A two-helix minibinder against a Vibrionaceae tetratricopeptide repeat protein

The starting design was a 64-residue minibinder, two helices joined by a glycine-rich loop, lying against a largely helical surface of a tetratricopeptide repeat protein from Vibrionaceae. All structures and binding outcomes described here came from a structure prediction model, and none was measured.

Target sequence: MKRILVSSLALSLPVFLWLRGEAPIAQQSVLSTQTHDAWMQDIQNQLKQDPNQAELWFQLGHGYLNEQDFSSALTCFDYAIRLSPEGSANQFAAKATALYFERSQRMTEEVKHLLAKALELDARNVTALTLIANDHFISFRYQEAIDTWTQLLDSQRQDLDRVAIIHSLNQAKSML

Starting binder sequence: SKIDEILKLASAYLYLEELEEYLEEKIQRNPGGGGYPESAEAALIFVRFAKERIYELIEYALEE

Co-folded model of the target and the binder:
């Protein structure tokens, strides 16, 4: 009786793991987490050797966004801007994004100023328009969100993630 | 109708789950997203907040 039950459990374990579909996904998730931590550590090590690398601060800021550490992300983007003689549209838009989240998802005057700066440098800046569209969506301005994402799709920029924008557009349309 | 509203909200929730999985996979393949010009990390945060908001709307609709 007990030997039969134990044997049945042992034979069913590979089937159970296959049906869950998590063994390959779980392994990928573990490797991705280790990859993220190693990538962050490598950037931090490079900045310890030479902190005057605006691009590395910019990359580190995105790493902190992934961790939802908005205060650290904001600090990193501010360093990237200060190390750049004029700053770039992407840097201002990234700083606006981090500040927006740190301020509890509010379009404060400081956030609006950073977005205006980004759009002055690049009128179709993807990061800036994405923040504007997302703010419209979570504020229940669904048509305005649709209009902004449509503007992005119509820009014909090669740097667009069209899959993500189309998903966001379809989601907003379903709310109408 | 109230049922039609709940079905629209559920459909939107399912779209956001698909988008969430897509963005998680994109970040895993390229941590930091290359930075330019979009922030997949920021987009993922928006998706998660939107899921929470839609879940709340479904709960309100079910309570009435």
């Amino acid at each position: 009786m007990k030997r039969i039950l134990v044997s049945s459990l042992a034979l069913s374990l590979p089937v159970f793991l296959w049906l869950r579909g998590e063994a390959p996904i779980a392994q990928q998730s573990v490797l991705s987490t280790q990859t993220h931590d190693a990538w962050m550590q490598d950037i931090q090590n490079q900045l310890k050797q030479d902190p005057n690398q605006a691009e590395l601060w910019f990359q580190l800021g995105h790493g902190y966004l992934n961790e939802q550490d908005f205060s650290s992300a904001l600090t990193c983007f501010d360093y990237a801007i200060r190390l750049s003689p004029e700053g770039s549209a992407n840097q201002f838009a990234a700083k606006a994004t981090a500040l927006y989240f740190e301020r509890s998802q509010r379009m404060t005057e400081e956030v609006k100023h950073l977005l205006a700066k980004a759009l002055e440098l690049d009128a179709r800046n993807v990061t800036a328009l994405t923040l504007i569209a997302n703010d419209h969506f979570i504020s229940f301005r669904y048509q305005e969100a649709i209009d902004t994402w449509t503007q992005l799709l119509d820009s014909q920029r090669q740097d667009l993630d069209r899959v993500a924008i189309i998903h966001s557009l379809n989601q907003a349309k379903s709310m109408l | 109708s109230k049922i039609d509203e709940i079905l629209k909200l559920a459909s939107a929730y399912l779209y956001l789950e698909e988008l969430e999985e897509y963005l998680e996979e994109k970040i895993q393949r390229n941590p930091g997203g290359g930075g330019y010009p979009e922030s997949a990390e920021a987009a993922l945060i928006f998706v998660r907040f939107a899921k929470e908001r839609i879940y709340e709307l479904i709960e309100y609709a079910l309570e009435e």

The binder's first helix ran along the target's C-terminal end. Its Tyr15, Leu16 and Leu19 rested on the stretch from target Ala164 to Gln171, while its Tyr22 and Lys26 engaged target Asp161. On the second helix, Ile45, Phe46 and Phe49 gathered around target Phe101, and Ala50 and Arg53 met target Phe137 and Phe140, respectively. Each variant was built on and compared with the template, meaning the best design up to that point.

Per the model, Y36K and R53V together probably lowered affinity. In the template, loop residue Tyr36 lay against target Phe58, and Arg53 against target Phe140. The variant could not be placed with confidence, so its contacts were unknown. Losing an aromatic ring or shortening a long side chain could each have cost packing, and the pair was dropped.

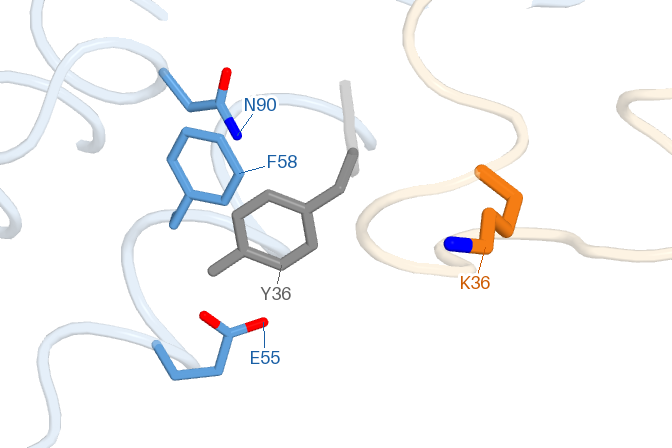
Y36K laid onto the template's pose near target Glu55, Phe58 and Asn90, with the old side chain gray, the new one orange and target residues blue. Dashes in these pictures mark polar contacts in a single prediction; the discussion ignores those that don't recur across predictions.

Due to I45L, the interaction was predicted to be reinforced. Ile45, on the second helix, had sat against target Leu65, Phe70 and Phe101. Leucine kept these and added target Gln68, while the binder's Phe49 moved from target Phe101 to Ile138. Leucine branches farther from the backbone and is more comfortable in a helix, either of which may have helped on this greasy patch. The variant became the template.

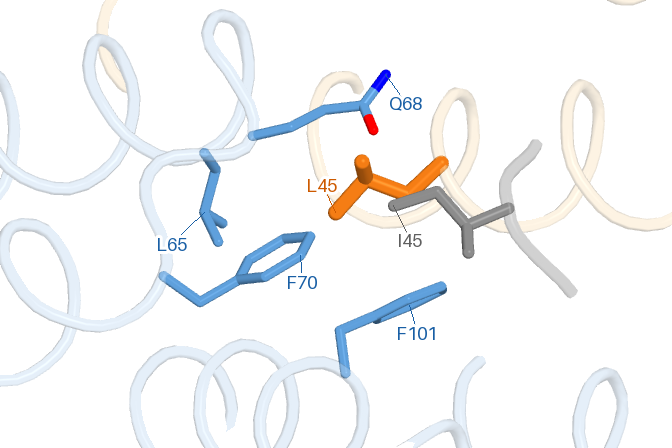
I45L with target Leu65, Gln68, Phe70 and Phe101.

Our model estimated that F49I with E63D boosted binding. Phe49 had touched target Gln105 and Ile138, and isoleucine held both while regaining target Phe101. Position 63, near the binder's C-terminus, made no lasting contact as either acid. A compact hydrophobic group fitting better at 49 is the likelier explanation, though the mutations were not separated. Both were carried forward.

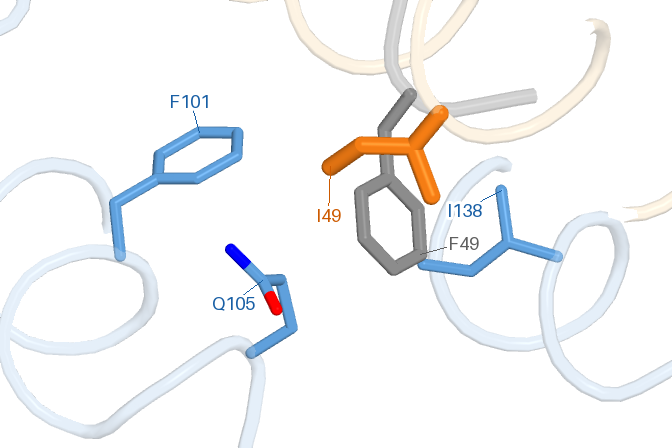
F49I with target Phe101, Gln105 and Ile138.

The model suggested that A42I probably raised affinity. Ala42, on the second helix, had only grazed target Thr97 and Phe101, whereas isoleucine packed against target Leu65 and Phe101, apparently filling space that a methyl group left empty. The binder also shifted, bringing its Ala12 onto target Met175 and its Leu16 onto target Phe137, although its Arg53 left target Phe140. This became the new template.

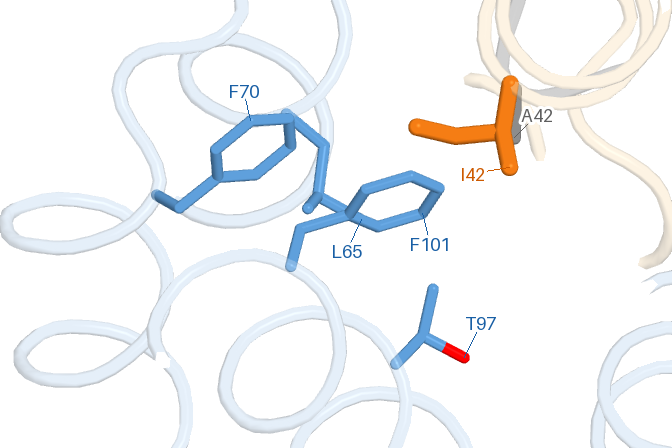
A42I, with the old binder laid onto the new pose, beside target Leu65, Phe70, Thr97 and Phe101.

With G35A, the predicted interaction was essentially undisturbed. Neither glycine nor alanine at this loop position made a persistent contact with the target, so the extra methyl group seemed to have little to offer. The template kept its glycine.

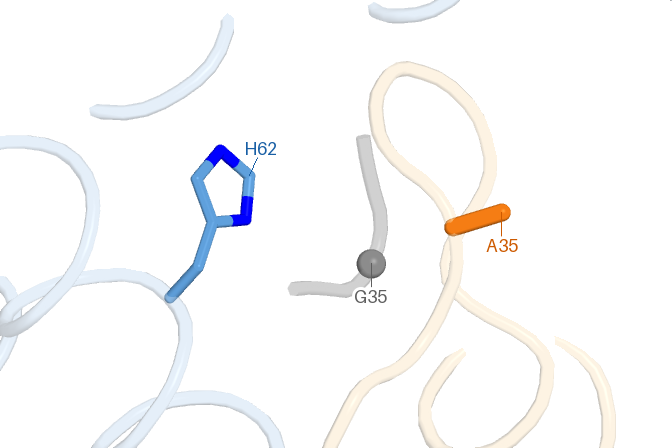
G35A near target His62.

Our model estimated that F46Y with L57I diminished binding. Phe46 had nestled among target Tyr100, Phe101, Leu131, Asn134 and Ile138. Tyrosine gained target Thr130 but lost Tyr100 and Ile138, while position 57 touched target Phe140 with either side chain. The pose shifted, placing the binder's Glu38 near the like-charged target Asp159. A hydroxyl may have been awkward in this mostly nonpolar pocket, but L57I could have contributed, and neither was kept.

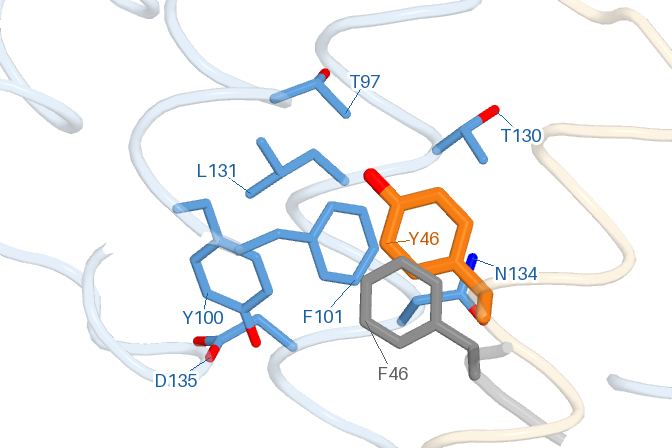
F46Y with target Thr97, Tyr100, Phe101, Thr130, Leu131, Asn134 and Asp135.

Per the model, E41M probably left affinity about where it was. Methionine, early in the second helix, leaned on target Asn66 just as glutamate had, although the binder's loop lost contacts with target Phe58, Thr127 and Asp159. Replacing the acid with a hydrophobic chain brought no evident advantage beside this polar residue, and the template stood.

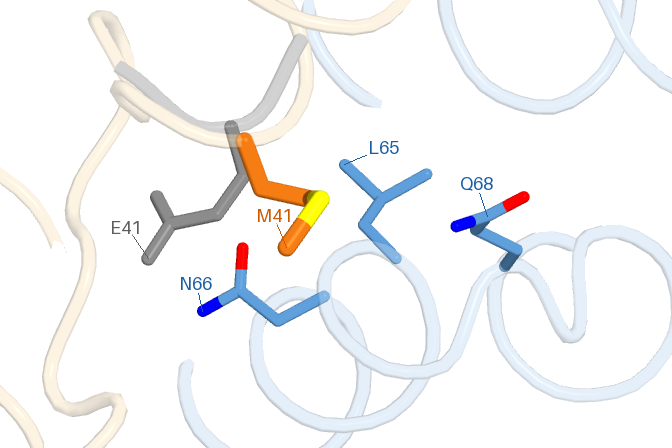
E41M with target Leu65, Asn66 and Gln68.

Due to I42Y, the interaction was predicted to be severely undermined. Isoleucine had rested on target Leu65 and Phe101. Tyrosine kept Leu65, reached target Ala94, Thr97 and Thr127, and hydrogen-bonded to target His62, but it gave up Phe101. The binder moved, and its loop lost several contacts. The ring was probably too large for a space that suited isoleucine, whatever new neighbours it found. Ile42 stayed.

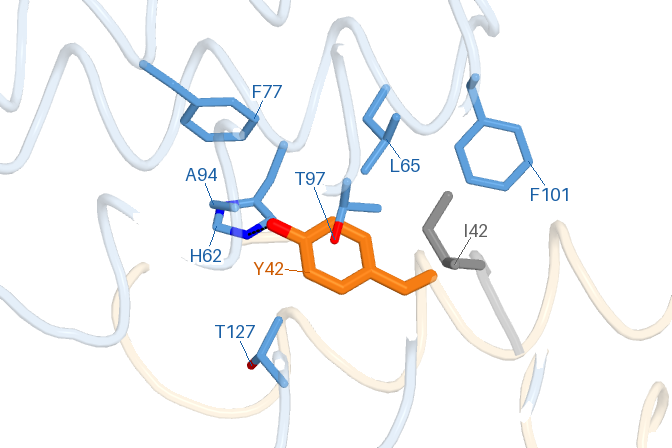
I42Y with target His62, Leu65, Phe77, Ala94, Thr97, Phe101 and Thr127.

Our model estimated that L16V weakened binding. Leu16, on the first helix, had spanned target Phe137 and Gln171, but valine reached only Gln171. The pose shifted, and the binder's Tyr15 came off target His167. Valine is shorter and less favorable in a helix, so it plausibly supported this side of the interface less well. Leucine was retained.

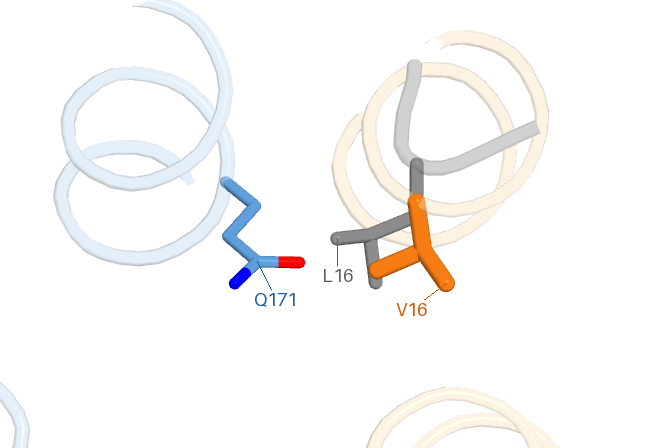
L16V, with the old binder laid onto the new pose, beside target Gln171.

According to the model, F46R probably lowered affinity sharply. The phenyl ring had occupied the pocket lined by target Tyr100, Phe101, Leu131 and Ile138, and with arginine no reliable pose emerged. The likely cause was the cost of burying a charge in largely hydrophobic surroundings. The mutation was discarded.

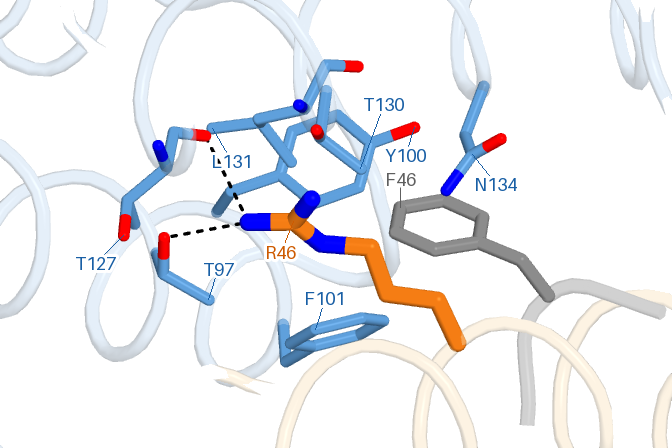
F46R with target Thr97, Tyr100, Phe101, Thr127, Thr130, Leu131 and Asn134.

With E41R, the modelled interaction was strengthened. Arginine lay against target Asn66, as glutamate had, and formed no new salt bridge. The differences came elsewhere as the pose shifted. The binder's Tyr36 left target Phe58 to hydrogen-bond with target Asp161, its Lys26 lost the salt bridge to that aspartate, and its Pro37 gained target Leu160. Since neutral methionine had made no difference, positive charge may have mattered, though the local contacts did not explain the gain. This variant became the template.

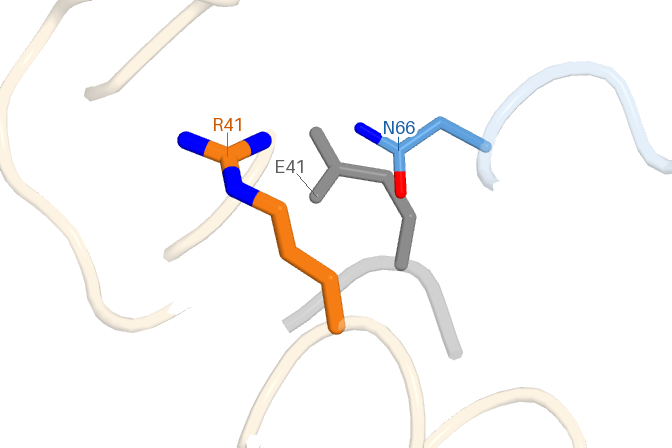
E41R beside target Asn66.

Our model estimated that K8E with G34H greatly diminished binding. Lys8, on the first helix, had packed against target Met175 and hydrogen-bonded to the backbone of Met175 and Leu176. Glutamate held no stable contact. In the loop, where Gly34 had been free of the target, histidine met target Glu55 and Phe58, but the binder now sat in a different pose altogether. This variant alone could not apportion the loss, and it was set aside.

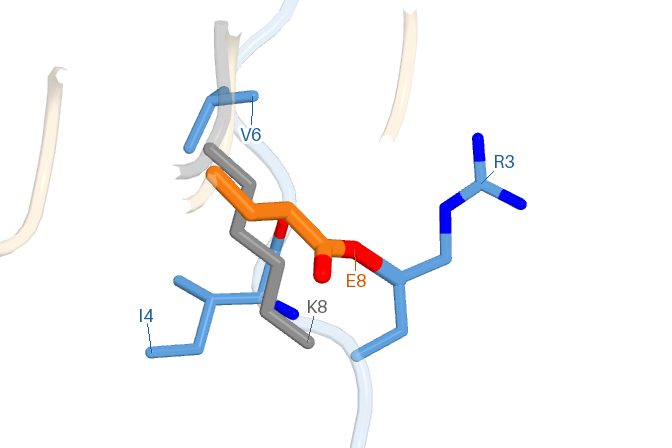
K8E, with the old binder laid onto the new pose, near target Arg3, Ile4 and Val6.

Per the model, R41D probably reduced affinity. Aspartate still touched target Asn66, but the rearrangement seen with arginine was reversed: the binder's Tyr36 returned to target Phe58, its Pro37 left target Leu160, and its Lys26 paired again with target Asp161. Every residue tried at 41 touched Asn66, so the preference for arginine seemed to lie in its charge or its indirect effect on the loop. Arg41 remained.

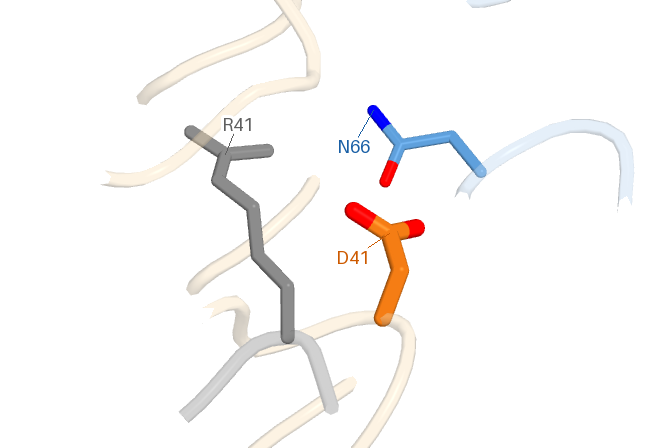
R41D beside target Asn66.

Due to E38F and S39Q, the interaction was predicted to be badly undermined. At the start of the second helix, phenylalanine rested on target His62 much as Glu38 had. Ser39 had touched target Thr130 and hydrogen-bonded to the backbone of target Asp159, and glutamine exchanged both for target Val126. The pose shifted, and the binder's Pro37 lost target Asp159 and Leu160. Added bulk may have pried this corner away, although neither mutation was tested alone. Both were rejected.

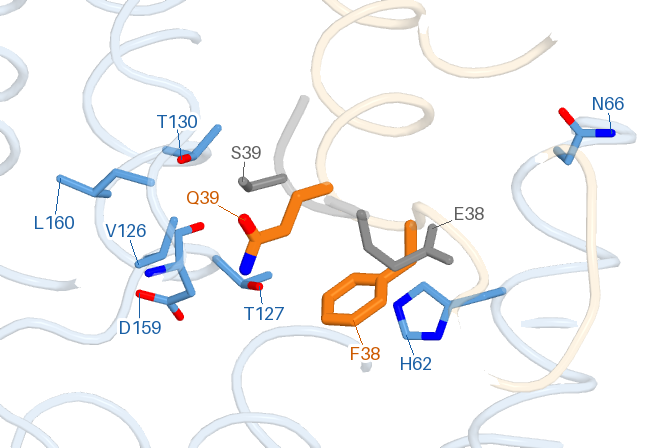
S39Q and E38F with target His62, Asn66, Val126, Thr127, Thr130, Asp159 and Leu160.

Our model estimated that F46W weakened binding substantially. Tryptophan kept phenylalanine's contacts with target Tyr100, Phe101, Leu131 and Asn134, but it lost Ile138 and the binder adopted a different pose. Taken with the tyrosine and arginine variants, this suggested a pocket with little tolerance for extra size or polarity. Phe46 was kept.

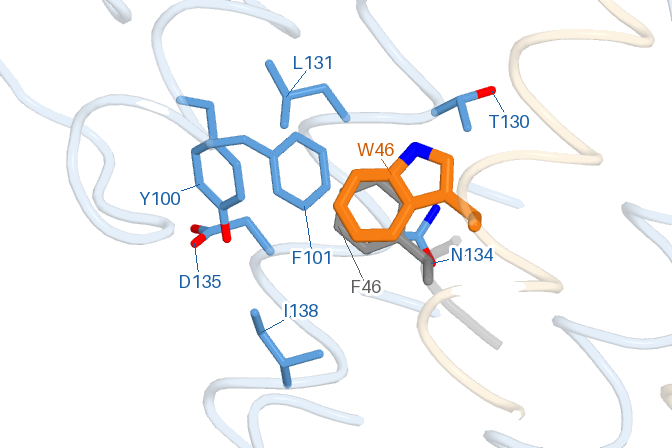
F46W with target Tyr100, Phe101, Thr130, Leu131, Asn134, Asp135 and Ile138.

The model indicated that A50S probably cut affinity steeply. Ala50, on the second helix, had packed against target Phe137. Serine instead hydrogen-bonded to target Gln105, with the binder in another pose. Although it added only an oxygen atom, the hydroxyl may have been poorly suited to a close nonpolar contact. The template kept alanine.

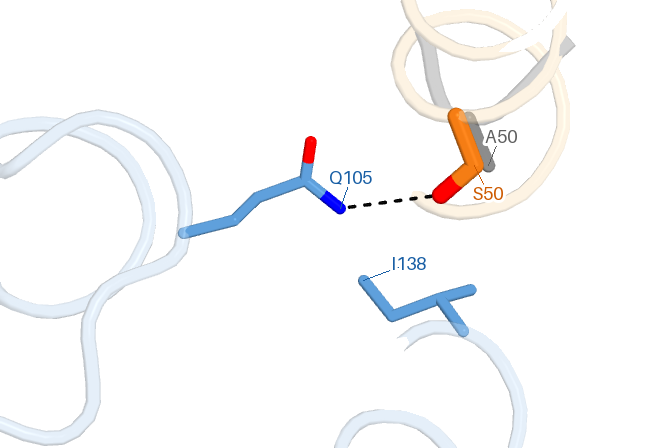
A50S, with the old binder laid onto the new pose, near target Gln105 and Ile138.

Due to K8E on its own, the computed interaction was greatly weakened. Glutamate again lost lysine's hold on target Met175 and Leu176. The binder shifted, its Leu16 leaving target Gln171 and its Tyr36 leaving target Asp161. A carboxylate cannot donate hydrogen bonds to backbone oxygens, and it may also have been repelled by the end of the target chain. K8E thus sufficed for a large predicted loss without G34H, and Lys8 stayed.

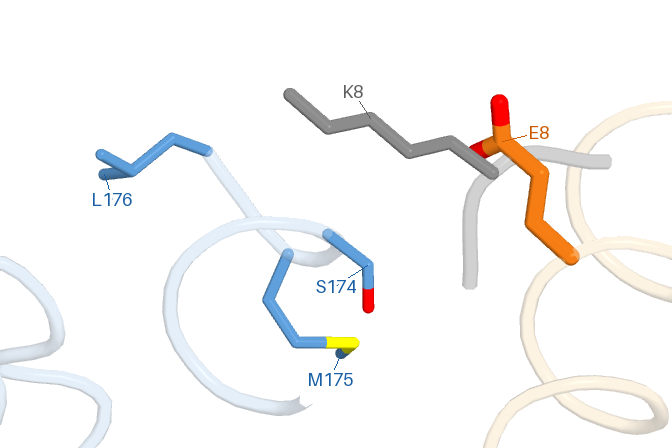
K8E with target Ser174, Met175 and Leu176.

Our model estimated that G34H with F46W sharply diminished binding. His34, like the glycine before it, found no consistent partner on the target. Trp46 again touched target Tyr100, Phe101, Leu131 and Asn134 but missed Ile138, and the pose changed. This resembled F46W alone, so tryptophan was probably enough to account for the result. The template was unchanged.

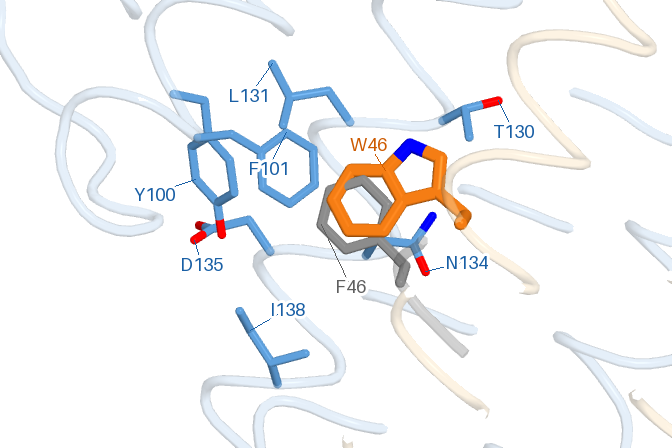
F46W, from the variant also carrying G34H, with target Tyr100, Phe101, Thr130, Leu131, Asn134, Asp135 and Ile138.

The best design overall carried E41R, A42I, I45L, F49I and E63D, all on the second helix. It was predicted to bind far better than the starting design, and its interface was modelled with confidence.

Final binder sequence: SKIDEILKLASAYLYLEELEEYLEEKIQRNPGGGGYPESARIALLFVRIAKERIYELIEYALDE

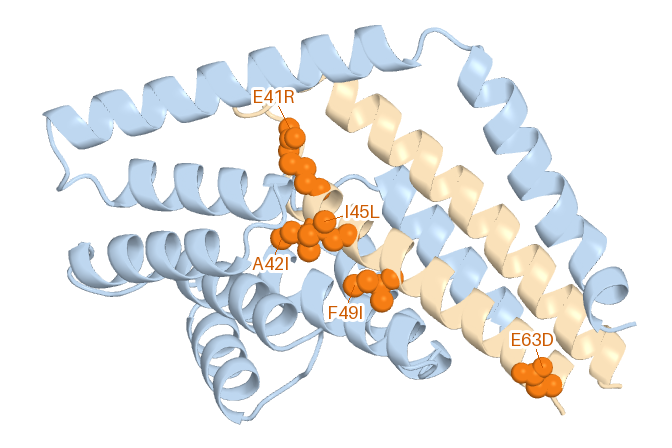
The final complex, with the target pale blue, the binder pale orange and the side chains that differ from the start shown as orange spheres.

The predictions favored a closely fitted hydrophobic face on the binder's second helix, covering the target surface from Leu65 and Phe70 through Phe101 to Phe137 and Ile138. That meant isoleucine at 42, leucine at 45, phenylalanine at 46 and alanine at 50, with isoleucine at 49 supported only as part of a pair. On the first helix they favored Lys8 as a hydrogen-bond donor to the target's C-terminal backbone, and a leucine at 16 long enough to reach target Phe137. Arginine was preferred at 41, beside target Asn66, and Ser39 was best left alongside Glu38, hydrogen-bonded to the backbone of target Asp159. The predictions argued against an acid at 8 or 41, a bulky ring at 42, anything larger or charged at 46, and a hydroxyl at 50. New hydrogen bonds did not rescue variants that disturbed the hydrophobic fit.